Scientist: The target is the HTH-type transcriptional activator RhaR from Alphaproteobacteria: MAVDADWKIAAHADTATAAIDLCRIHWPTPFELTLCEAAPTISLNLAPPHGHKEGRYAAPRADFLPMGDILFHPAGTRLETRGLGGDQSFLRVMFRDRAPGGGEGPDLDIDPADPHVQRALLDVRQPEVAGAMRRIADELARPGMASAFLLDGLTTLLAVDLARGLGRLSEEDEPARGGLAGWQLNRVRERIAEADIQPPTVSELATLVRLSPRHLSRAWRASTGTTLSDAVEDARQARAEAMIRAGDRQLKEIAYLLGFSSPSSFSTAFRRRTGMSPQEFARR

The starting minibinder is: SEQALRDRLEEIFEELQGAVLDFSPEARWELQGLLDRYSNKQAGADPEEIYRELRAFMRRLARRAAAVDTPASRRVLRVVRRLLRQ

This is the structural model for those sequences.
């Protein structure tokens, strides 16, 4: 079998921000391969129209999704891609900085395994990005006056516009301004509600949804109107009351299951929240 | 073992991709061709054969980089010499 793809360089350029390759490739058979770019890379499919390619970033957890004409490949991320083969032409822009848009780019907290992120990276629909990519391809194919100057400006503009779009993608996963994305909110609620393990810390919850503790606390308040600390303590208290009412455990055992160092620290906290001891509560 | 070889190949590919980015488009294309053949499930490439070809590519790359004196060529030489010693 071993029918190798045939790669040809149609044109290339180097600008202050990026290396640009206009590529042609012939695949003699259908292909399925893994890509991992060392630099942030954005590509534009030029031919054939309606590329008939699929991709996924988070194999094996993600399903293959159709690839659009414009794909963004974050540096160091594994992309599986498959296609029917044949002749393919595309533009590839490889940014020298690992964060497009310069050192003070947005705080990108995107999870490639999130289906919303997958769709957005595999099919970039930003009009300003699409416009810049097509202008770069046209200029590289048919250079005009001041070509090097124009390409330098276009790749700078592209880097900024792309970085801004990625920042919006990170923020658009949240259900309200500055709030949590739906999957983050659900994951935190599910962990808080788990009855058979000790209540979580804020740090544990932050790790679970890949945010800093400060960011999680702020976003939780934006999404729910309550503090995260209060939500965790309310759940701990509800569990305490349920366990006491069930009456099948000693207070010492309840204290340890809820993460208290001693029965006395549990009783003190319980009285502070309810006005009565666990024993008094059990009688009611 | 075959898994150890695959792990080694993926490390080499990753380091070379970074190193050749600013060096030459031809080096980028040659490396990409090897990576595509290695990773294409339809091709079923022998990892041992890919490793031999990748080492040959690295030797050619070192000769090309030694012929110029730029920050990019010095980076390529440093990376390739380290990888070939292993």

All structures and binding outcomes here are computed predictions, not measurements.

The binder's Pro25 rests on target His12, while its Ser39 touches target Leu33 and Thr34 and hydrogen-bonds to the latter's backbone. Should I expect Pro25 to Leu with Ser39 to Met to boost binding?

Colleague: No, expect a decline. The variant has no reliable pose, so its contacts are unknown. Methionine lacks serine's hydroxyl, but either edit could be responsible.

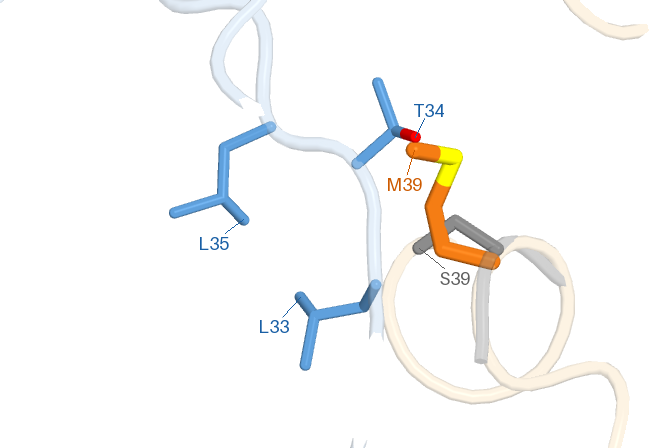
Binder Ser39 to Met, overlaid on the earlier pose, with the old side chain gray, the new one orange, and target Leu33, Thr34 and Leu35 blue. Here and below, any dashes link polar atoms that lie close in one sampled model; the text follows the consensus of the predictions, so the two can differ.

Scientist: Binder Arg28 forms a salt bridge with target Asp21 and lies against Met94. Should Arg28 to His bind worse than the working design?

Colleague: Yes, it is predicted to bind worse, and its placement is uncertain. Histidine is shorter and mostly neutral, so it probably cannot keep that salt bridge.

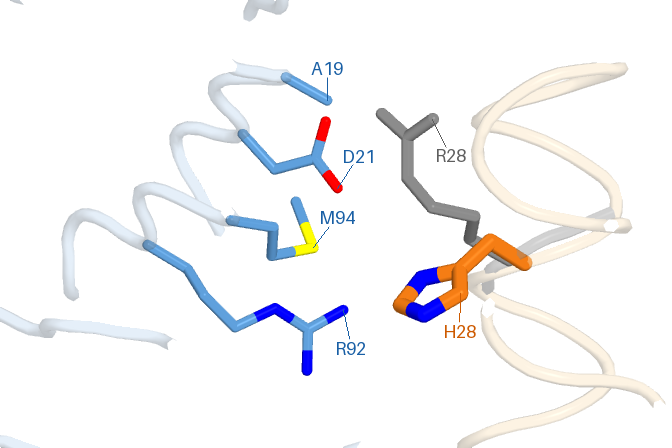
Binder Arg28 to His, overlaid on the earlier pose, near target Asp21 and Met94.

Scientist: Gln42, in the binder's loop, touches target Pro30 and Phe31. How would Gln42 to Glu change the interaction?

Colleague: It would likely weaken it, and no dependable pose emerges. The side chains are similar in shape, so I suspect the negative charge, which nearby target Glu32 could repel.

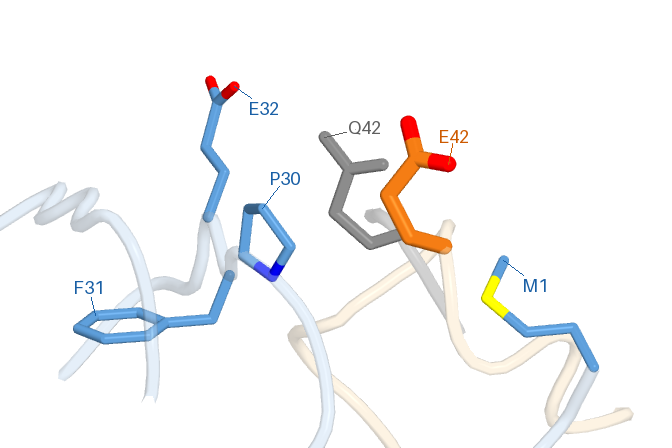
Binder Gln42 to Glu, overlaid on the earlier pose, near target Pro30, Phe31 and Glu32.

Scientist: Neither Ala43 in the binder's loop nor Glu48 in its third helix steadily contacts the target. Should Ala43 to Gly with Glu48 to Ala go into affinity maturation?

Colleague: No, the pair is predicted to undermine binding and leaves the pose unresolved. The contacts don't explain why. The starting sequence remains the working design.

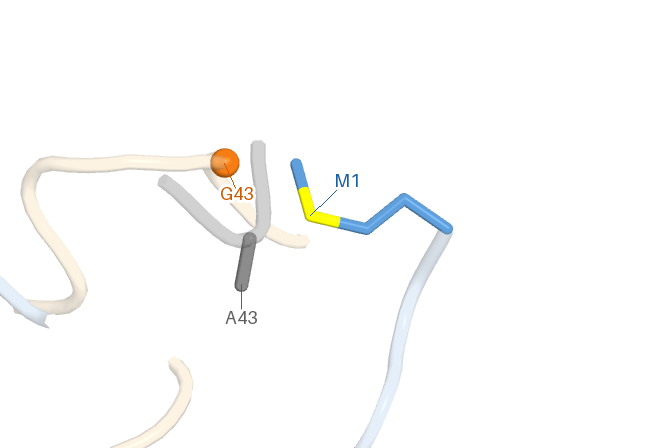
Binder Ala43 to Gly, overlaid on the earlier pose, with target Met1.

Scientist: Back at binder Gln42, against target Pro30 and Phe31, should I expect Gln42 to Arg to boost binding?

Colleague: Yes, a large boost is predicted, and it joins the working design. Arginine touches the same residues. Elsewhere, binder Leu21 gains contact with target Arg96, and binder Trp29 loses target Asp21 and Cys23. Since glutamate fares poorly here, positive charge near target Glu32 is a plausible reason, although arginine shows no salt bridge.

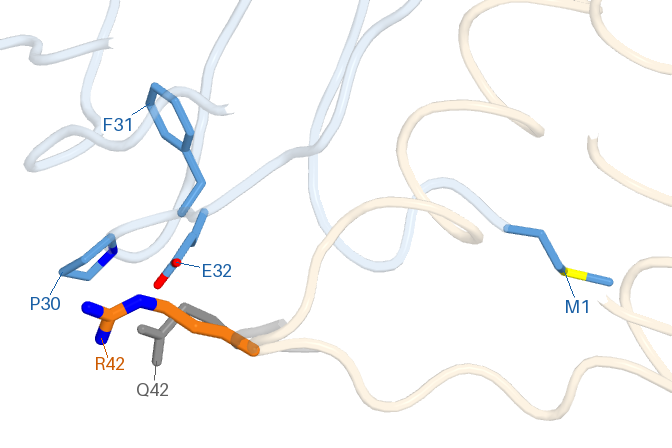
Binder Gln42 to Arg, near target Pro30, Phe31 and Glu32.

Scientist: Binder Ala43 now grazes target Asp4. Should Ala43 to Ser bind worse than the working design?

Colleague: No, expect about the same. Serine only brushes target Val3, probably too lightly to matter, so alanine stays.

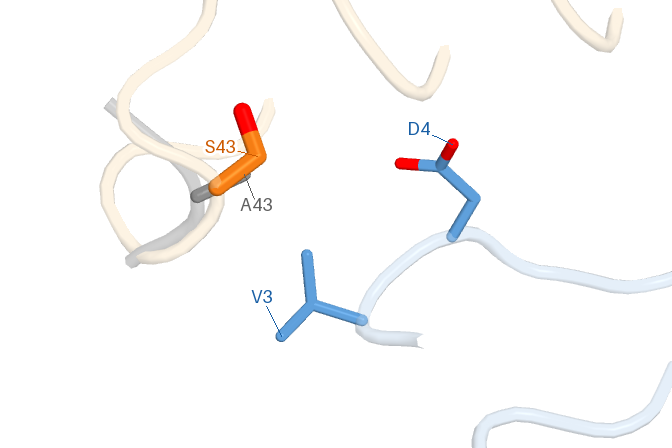
Binder Ala43 to Ser, near target Val3 and Asp4.

Scientist: Asp36, on the binder's second helix, hydrogen-bonds to target Trp7 and touches Trp27. How would Asp36 to Leu change the interaction?

Colleague: It is predicted to strengthen it greatly, so we carry it forward. Leucine lies against both tryptophans. Binder Arg42 also reaches target Glu32, while binder Lys41 loses its salt bridge to that residue and binder Gln32 its hydrogen bond to target Arg92. Covering an aromatic patch with a nonpolar side chain, without the cost of stripping water from a charge, probably outweighs the lost polar bonds.

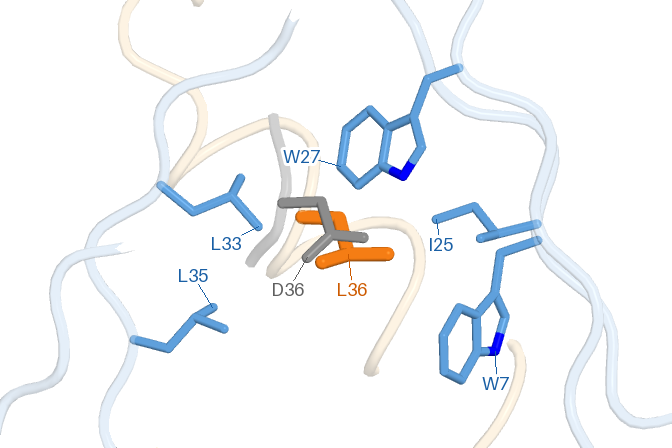
Binder Asp36 to Leu, near target Trp7, Trp27 and Leu33.

Scientist: Binder Trp29, on the same helix, lies along target Trp7, Lys8 and Ile9. Should Trp29 to Phe go into affinity maturation?

Colleague: It's optional, as predicted binding seems unaffected. Phenylalanine meets the same residues, suggesting the larger ring system is unnecessary. The working design is unchanged.

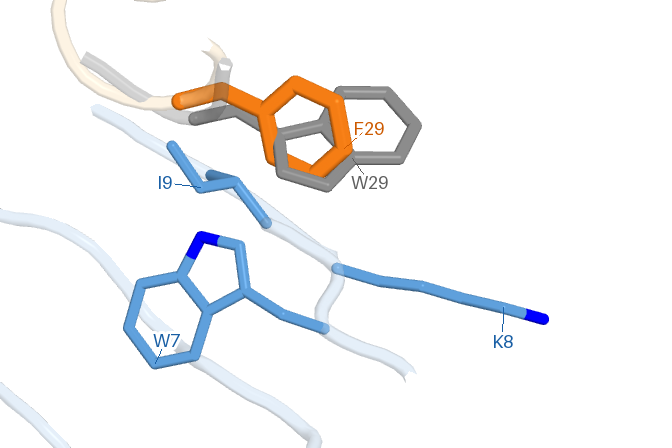
Binder Trp29 to Phe, beside target Trp7, Lys8 and Ile9.

Scientist: Against that same target strand, should I expect Trp29 to Leu to boost binding?

Colleague: No, expect no real change. Leucine keeps those contacts too, so they apparently need no aromatic ring. The edit is set aside.

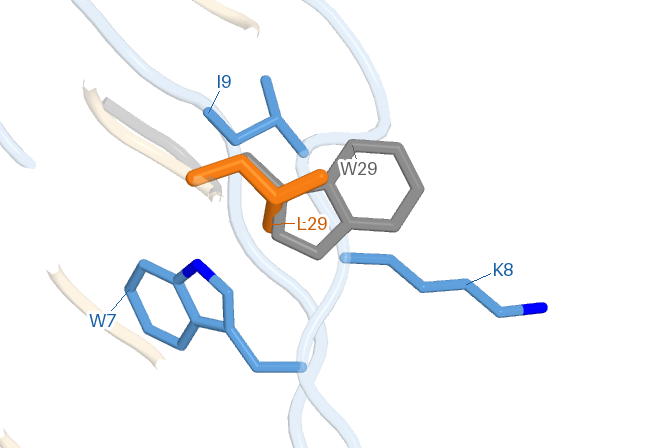
Binder Trp29 to Leu, beside target Trp7, Lys8 and Ile9.

Scientist: Binder Gln32 leans on target Trp7. Should the Gln32 to Asn variant bind worse than the working design?

Colleague: No, the prediction is about level, and glutamine stays. Asparagine still reaches target Trp7, which may be why shortening is tolerated. Binder Arg37 gains a salt bridge with target Asp4, while binder Arg42 loses contact with target Glu32.

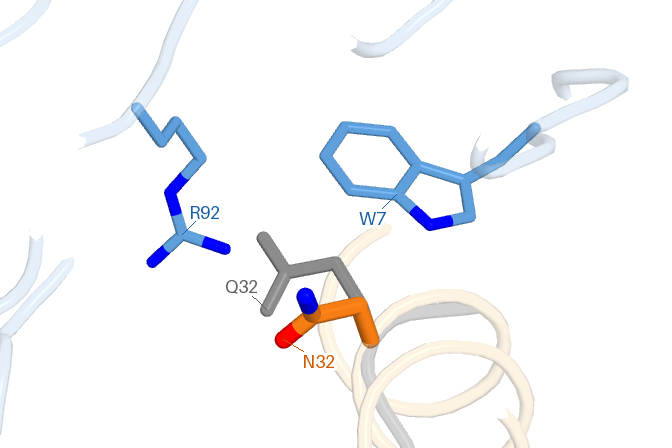
Binder Gln32 to Asn, near target Trp7 and Arg92.

Scientist: Binder Leu36 sits against target Trp7 and Trp27. How would Leu36 to Gln change the interaction?

Colleague: It is expected to weaken it, so leucine stays. Glutamine touches both rings, and target Glu32 regains its salt bridge with binder Lys41 while losing binder Arg42. Reaching the tryptophans seems insufficient: a polar amide probably suits them less than a hydrocarbon does.

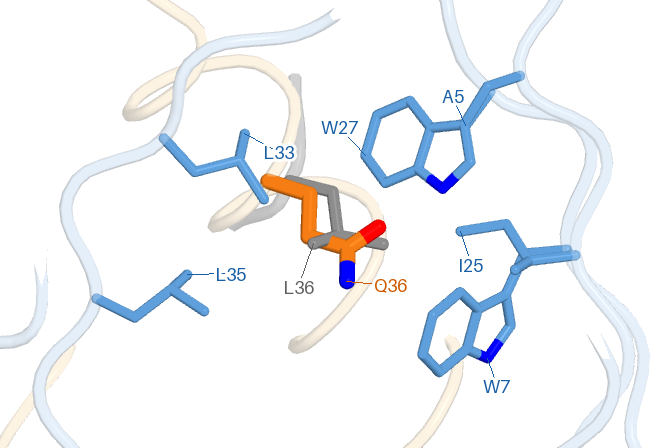
Binder Leu36 to Gln, near target Trp7, Trp27 and Leu33.

Scientist: Glu14, on the binder's first helix, skims target Ala38, and binder Trp29 covers target Trp7, Lys8 and Ile9. Should Glu14 to Gln with Trp29 to Gln go into affinity maturation?

Colleague: Yes, predicted binding improves, and both enter the working design. Binder Gln14 touches target Cys36 and Ala38 and hydrogen-bonds to the cysteine's backbone. Binder Gln29 keeps the strand contacts and adds a hydrogen bond to target Ile9's backbone. Binder Leu36 also picks up target Leu33, though binder Arg42 loses target Glu32. The new bonds may explain the gain, but neither edit can be credited alone.

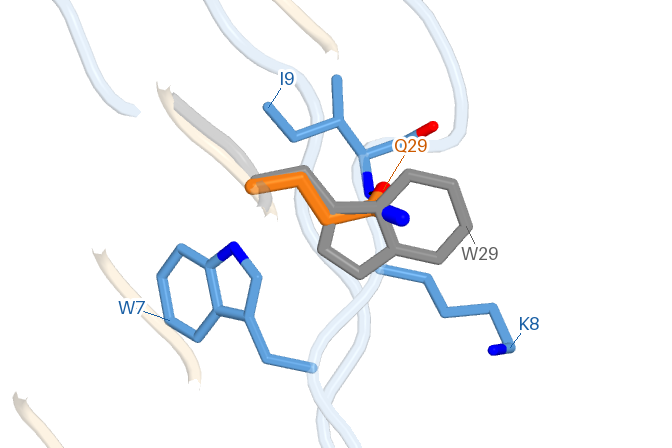
Binder Trp29 to Gln, beside target Trp7, Lys8 and Ile9.

Scientist: Binder Gly18 hardly reaches target Ala38, and binder Gln32 rests on target Trp7. Should I expect Gly18 to Phe with Gln32 to Met to boost binding?

Colleague: No, expect much the same, so neither is kept. Phenylalanine covers target Ala38 and Ala39, and methionine keeps the tryptophan contact. Binder Gln17 gains a hydrogen bond to target Cys36's backbone, and binder Leu35 meets the target's own Leu35. Why these extra contacts bring no gain is unclear.

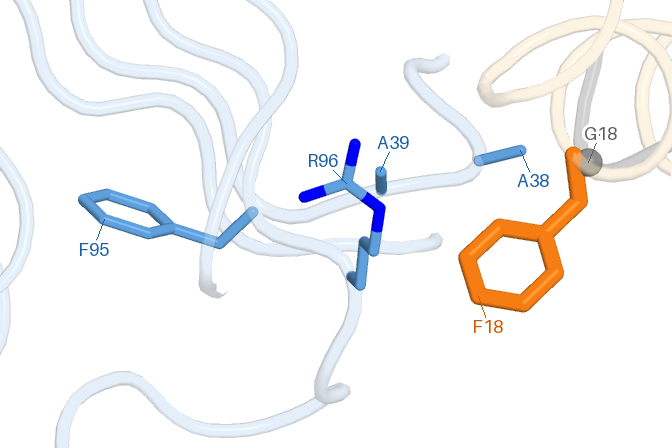
Binder Gly18 to Phe, near target Ala38 and Ala39.

Scientist: Binder Leu21 contacts target Ala19, Met94 and Arg96, while binder Ser39 bonds to target Thr34's backbone through both its backbone and its side chain. Should Leu21 to Lys with Ser39 to His bind worse than the working design?

Colleague: Yes, far worse, by prediction. Lysine touches target Ala39 and Met94 but brings positive charge close to Arg96. Histidine still hydrogen-bonds to target Thr34, though the bond between backbones disappears. Among other shifts, binder Asp22 stops resting against target Arg96. Repulsion and lost backbone pairing could both contribute.

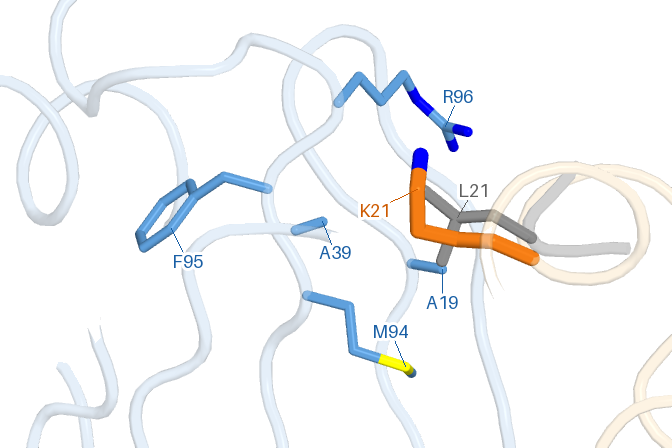
Binder Leu21 to Lys, near target Ala19, Ala39, Met94 and Arg96.

Scientist: Binder Leu36 now touches target Trp7, Trp27 and Leu33. How would Leu36 to Tyr change the interaction?

Colleague: It likely wouldn't change it, so leucine remains. Tyrosine keeps those contacts and adds target Ile25. Binder Gln29 gains a backbone hydrogen bond to target Trp7, and the two chains' Leu35 residues meet. The patch seems to accept either largely hydrophobic side chain without rewarding extra size.

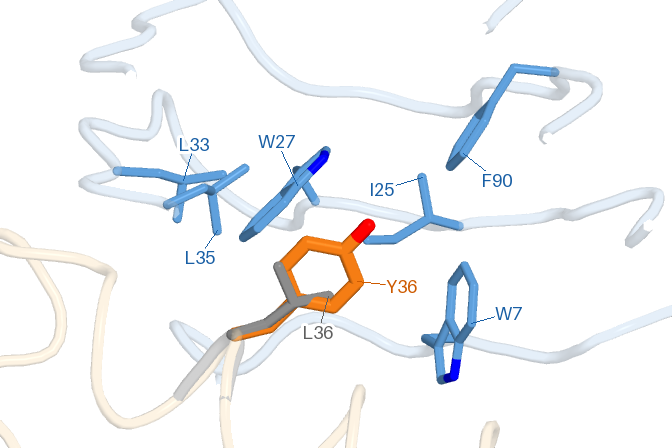
Binder Leu36 to Tyr, near target Trp7, Ile25, Trp27 and Leu33.

Scientist: Binder Pro25 still sits on target His12, and binder Ser39 pairs with target Thr34. Should Pro25 to Gln with Ser39 to Val go into affinity maturation?

Colleague: No, predicted binding falls sharply, with no trustworthy pose. Losing serine's hydroxyl or proline's rigid ring might matter, but this step can't separate them.

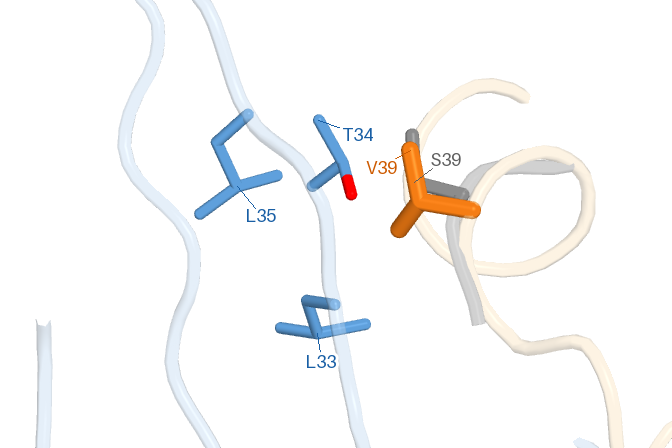
Binder Ser39 to Val, overlaid on the earlier pose, beside target Leu33, Thr34 and Leu35.

Scientist: Binder Asn40 touches target Phe31 and Leu33 and hydrogen-bonds to target Glu32's backbone, while binder Arg42 lies on target Pro30 and Phe31. Should I expect Asn40 to Leu with Arg42 to Glu to boost binding?

Colleague: No, expect a decline. Leucine touches target Val3 and Leu33 without the hydrogen bond, and glutamate makes no lasting contact. Binder Leu36 also loses target Leu33, and binder Arg37 loses target Asp4. This fits the earlier result for glutamate at 42, though either edit may contribute.

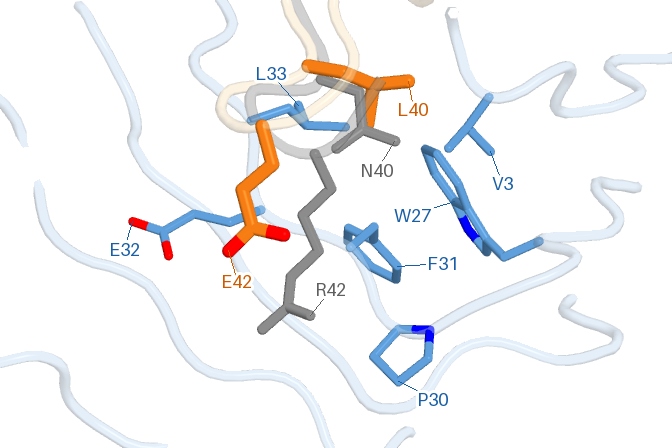
Binder Asn40 to Leu and Arg42 to Glu, near target Val3, Pro30, Phe31, Glu32 and Leu33.

Scientist: Which design comes out best overall?

Colleague: The one carrying Glu14 to Gln, Trp29 to Gln, Asp36 to Leu and Gln42 to Arg. It is predicted to bind far better than the start, with a confidently modelled interface.

Its sequence is: SEQALRDRLEEIFQELQGAVLDFSPEARQELQGLLLRYSNKRAGADPEEIYRELRAFMRRLARRAAAVDTPASRRVLRVVRRLLRQ

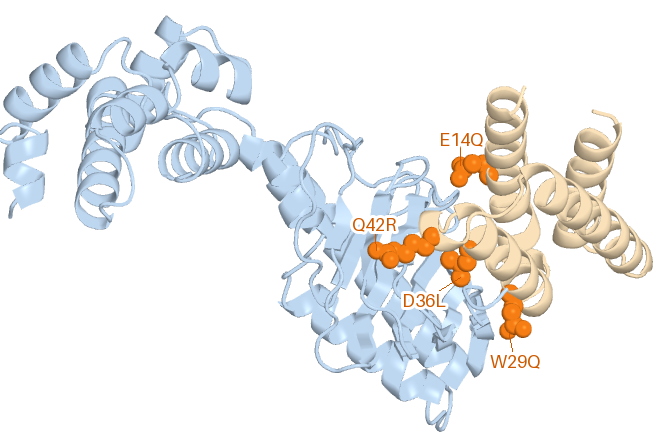
The final complex, with the target pale blue, the binder pale orange and side chains that differ from the start as orange spheres.

Scientist: What does this target want from a binder?

Colleague: The predictions most clearly favor leucine or tyrosine at binder position 36, against target Trp7, Trp27 and Leu33, and arginine at 42, beside target Pro30 and Phe31. They also favor glutamines at binder positions 14 and 29 as a pair, both hydrogen-bonding to the target's backbone.

They support keeping binder Arg28 opposite target Asp21. Less certainly, because these change only in paired edits, they support binder Ser39 and Asn40 along the target's Glu32 through Thr34 backbone, binder Leu21 on target Met94, and binder Pro25 on target His12. Binder positions 18, 29, 32 and 43 tolerate some variety.

They disfavor aspartate or glutamine at binder position 36, glutamate at 42 and histidine at 28, and possibly larger side chains at 39 or positive charge beside target Arg96.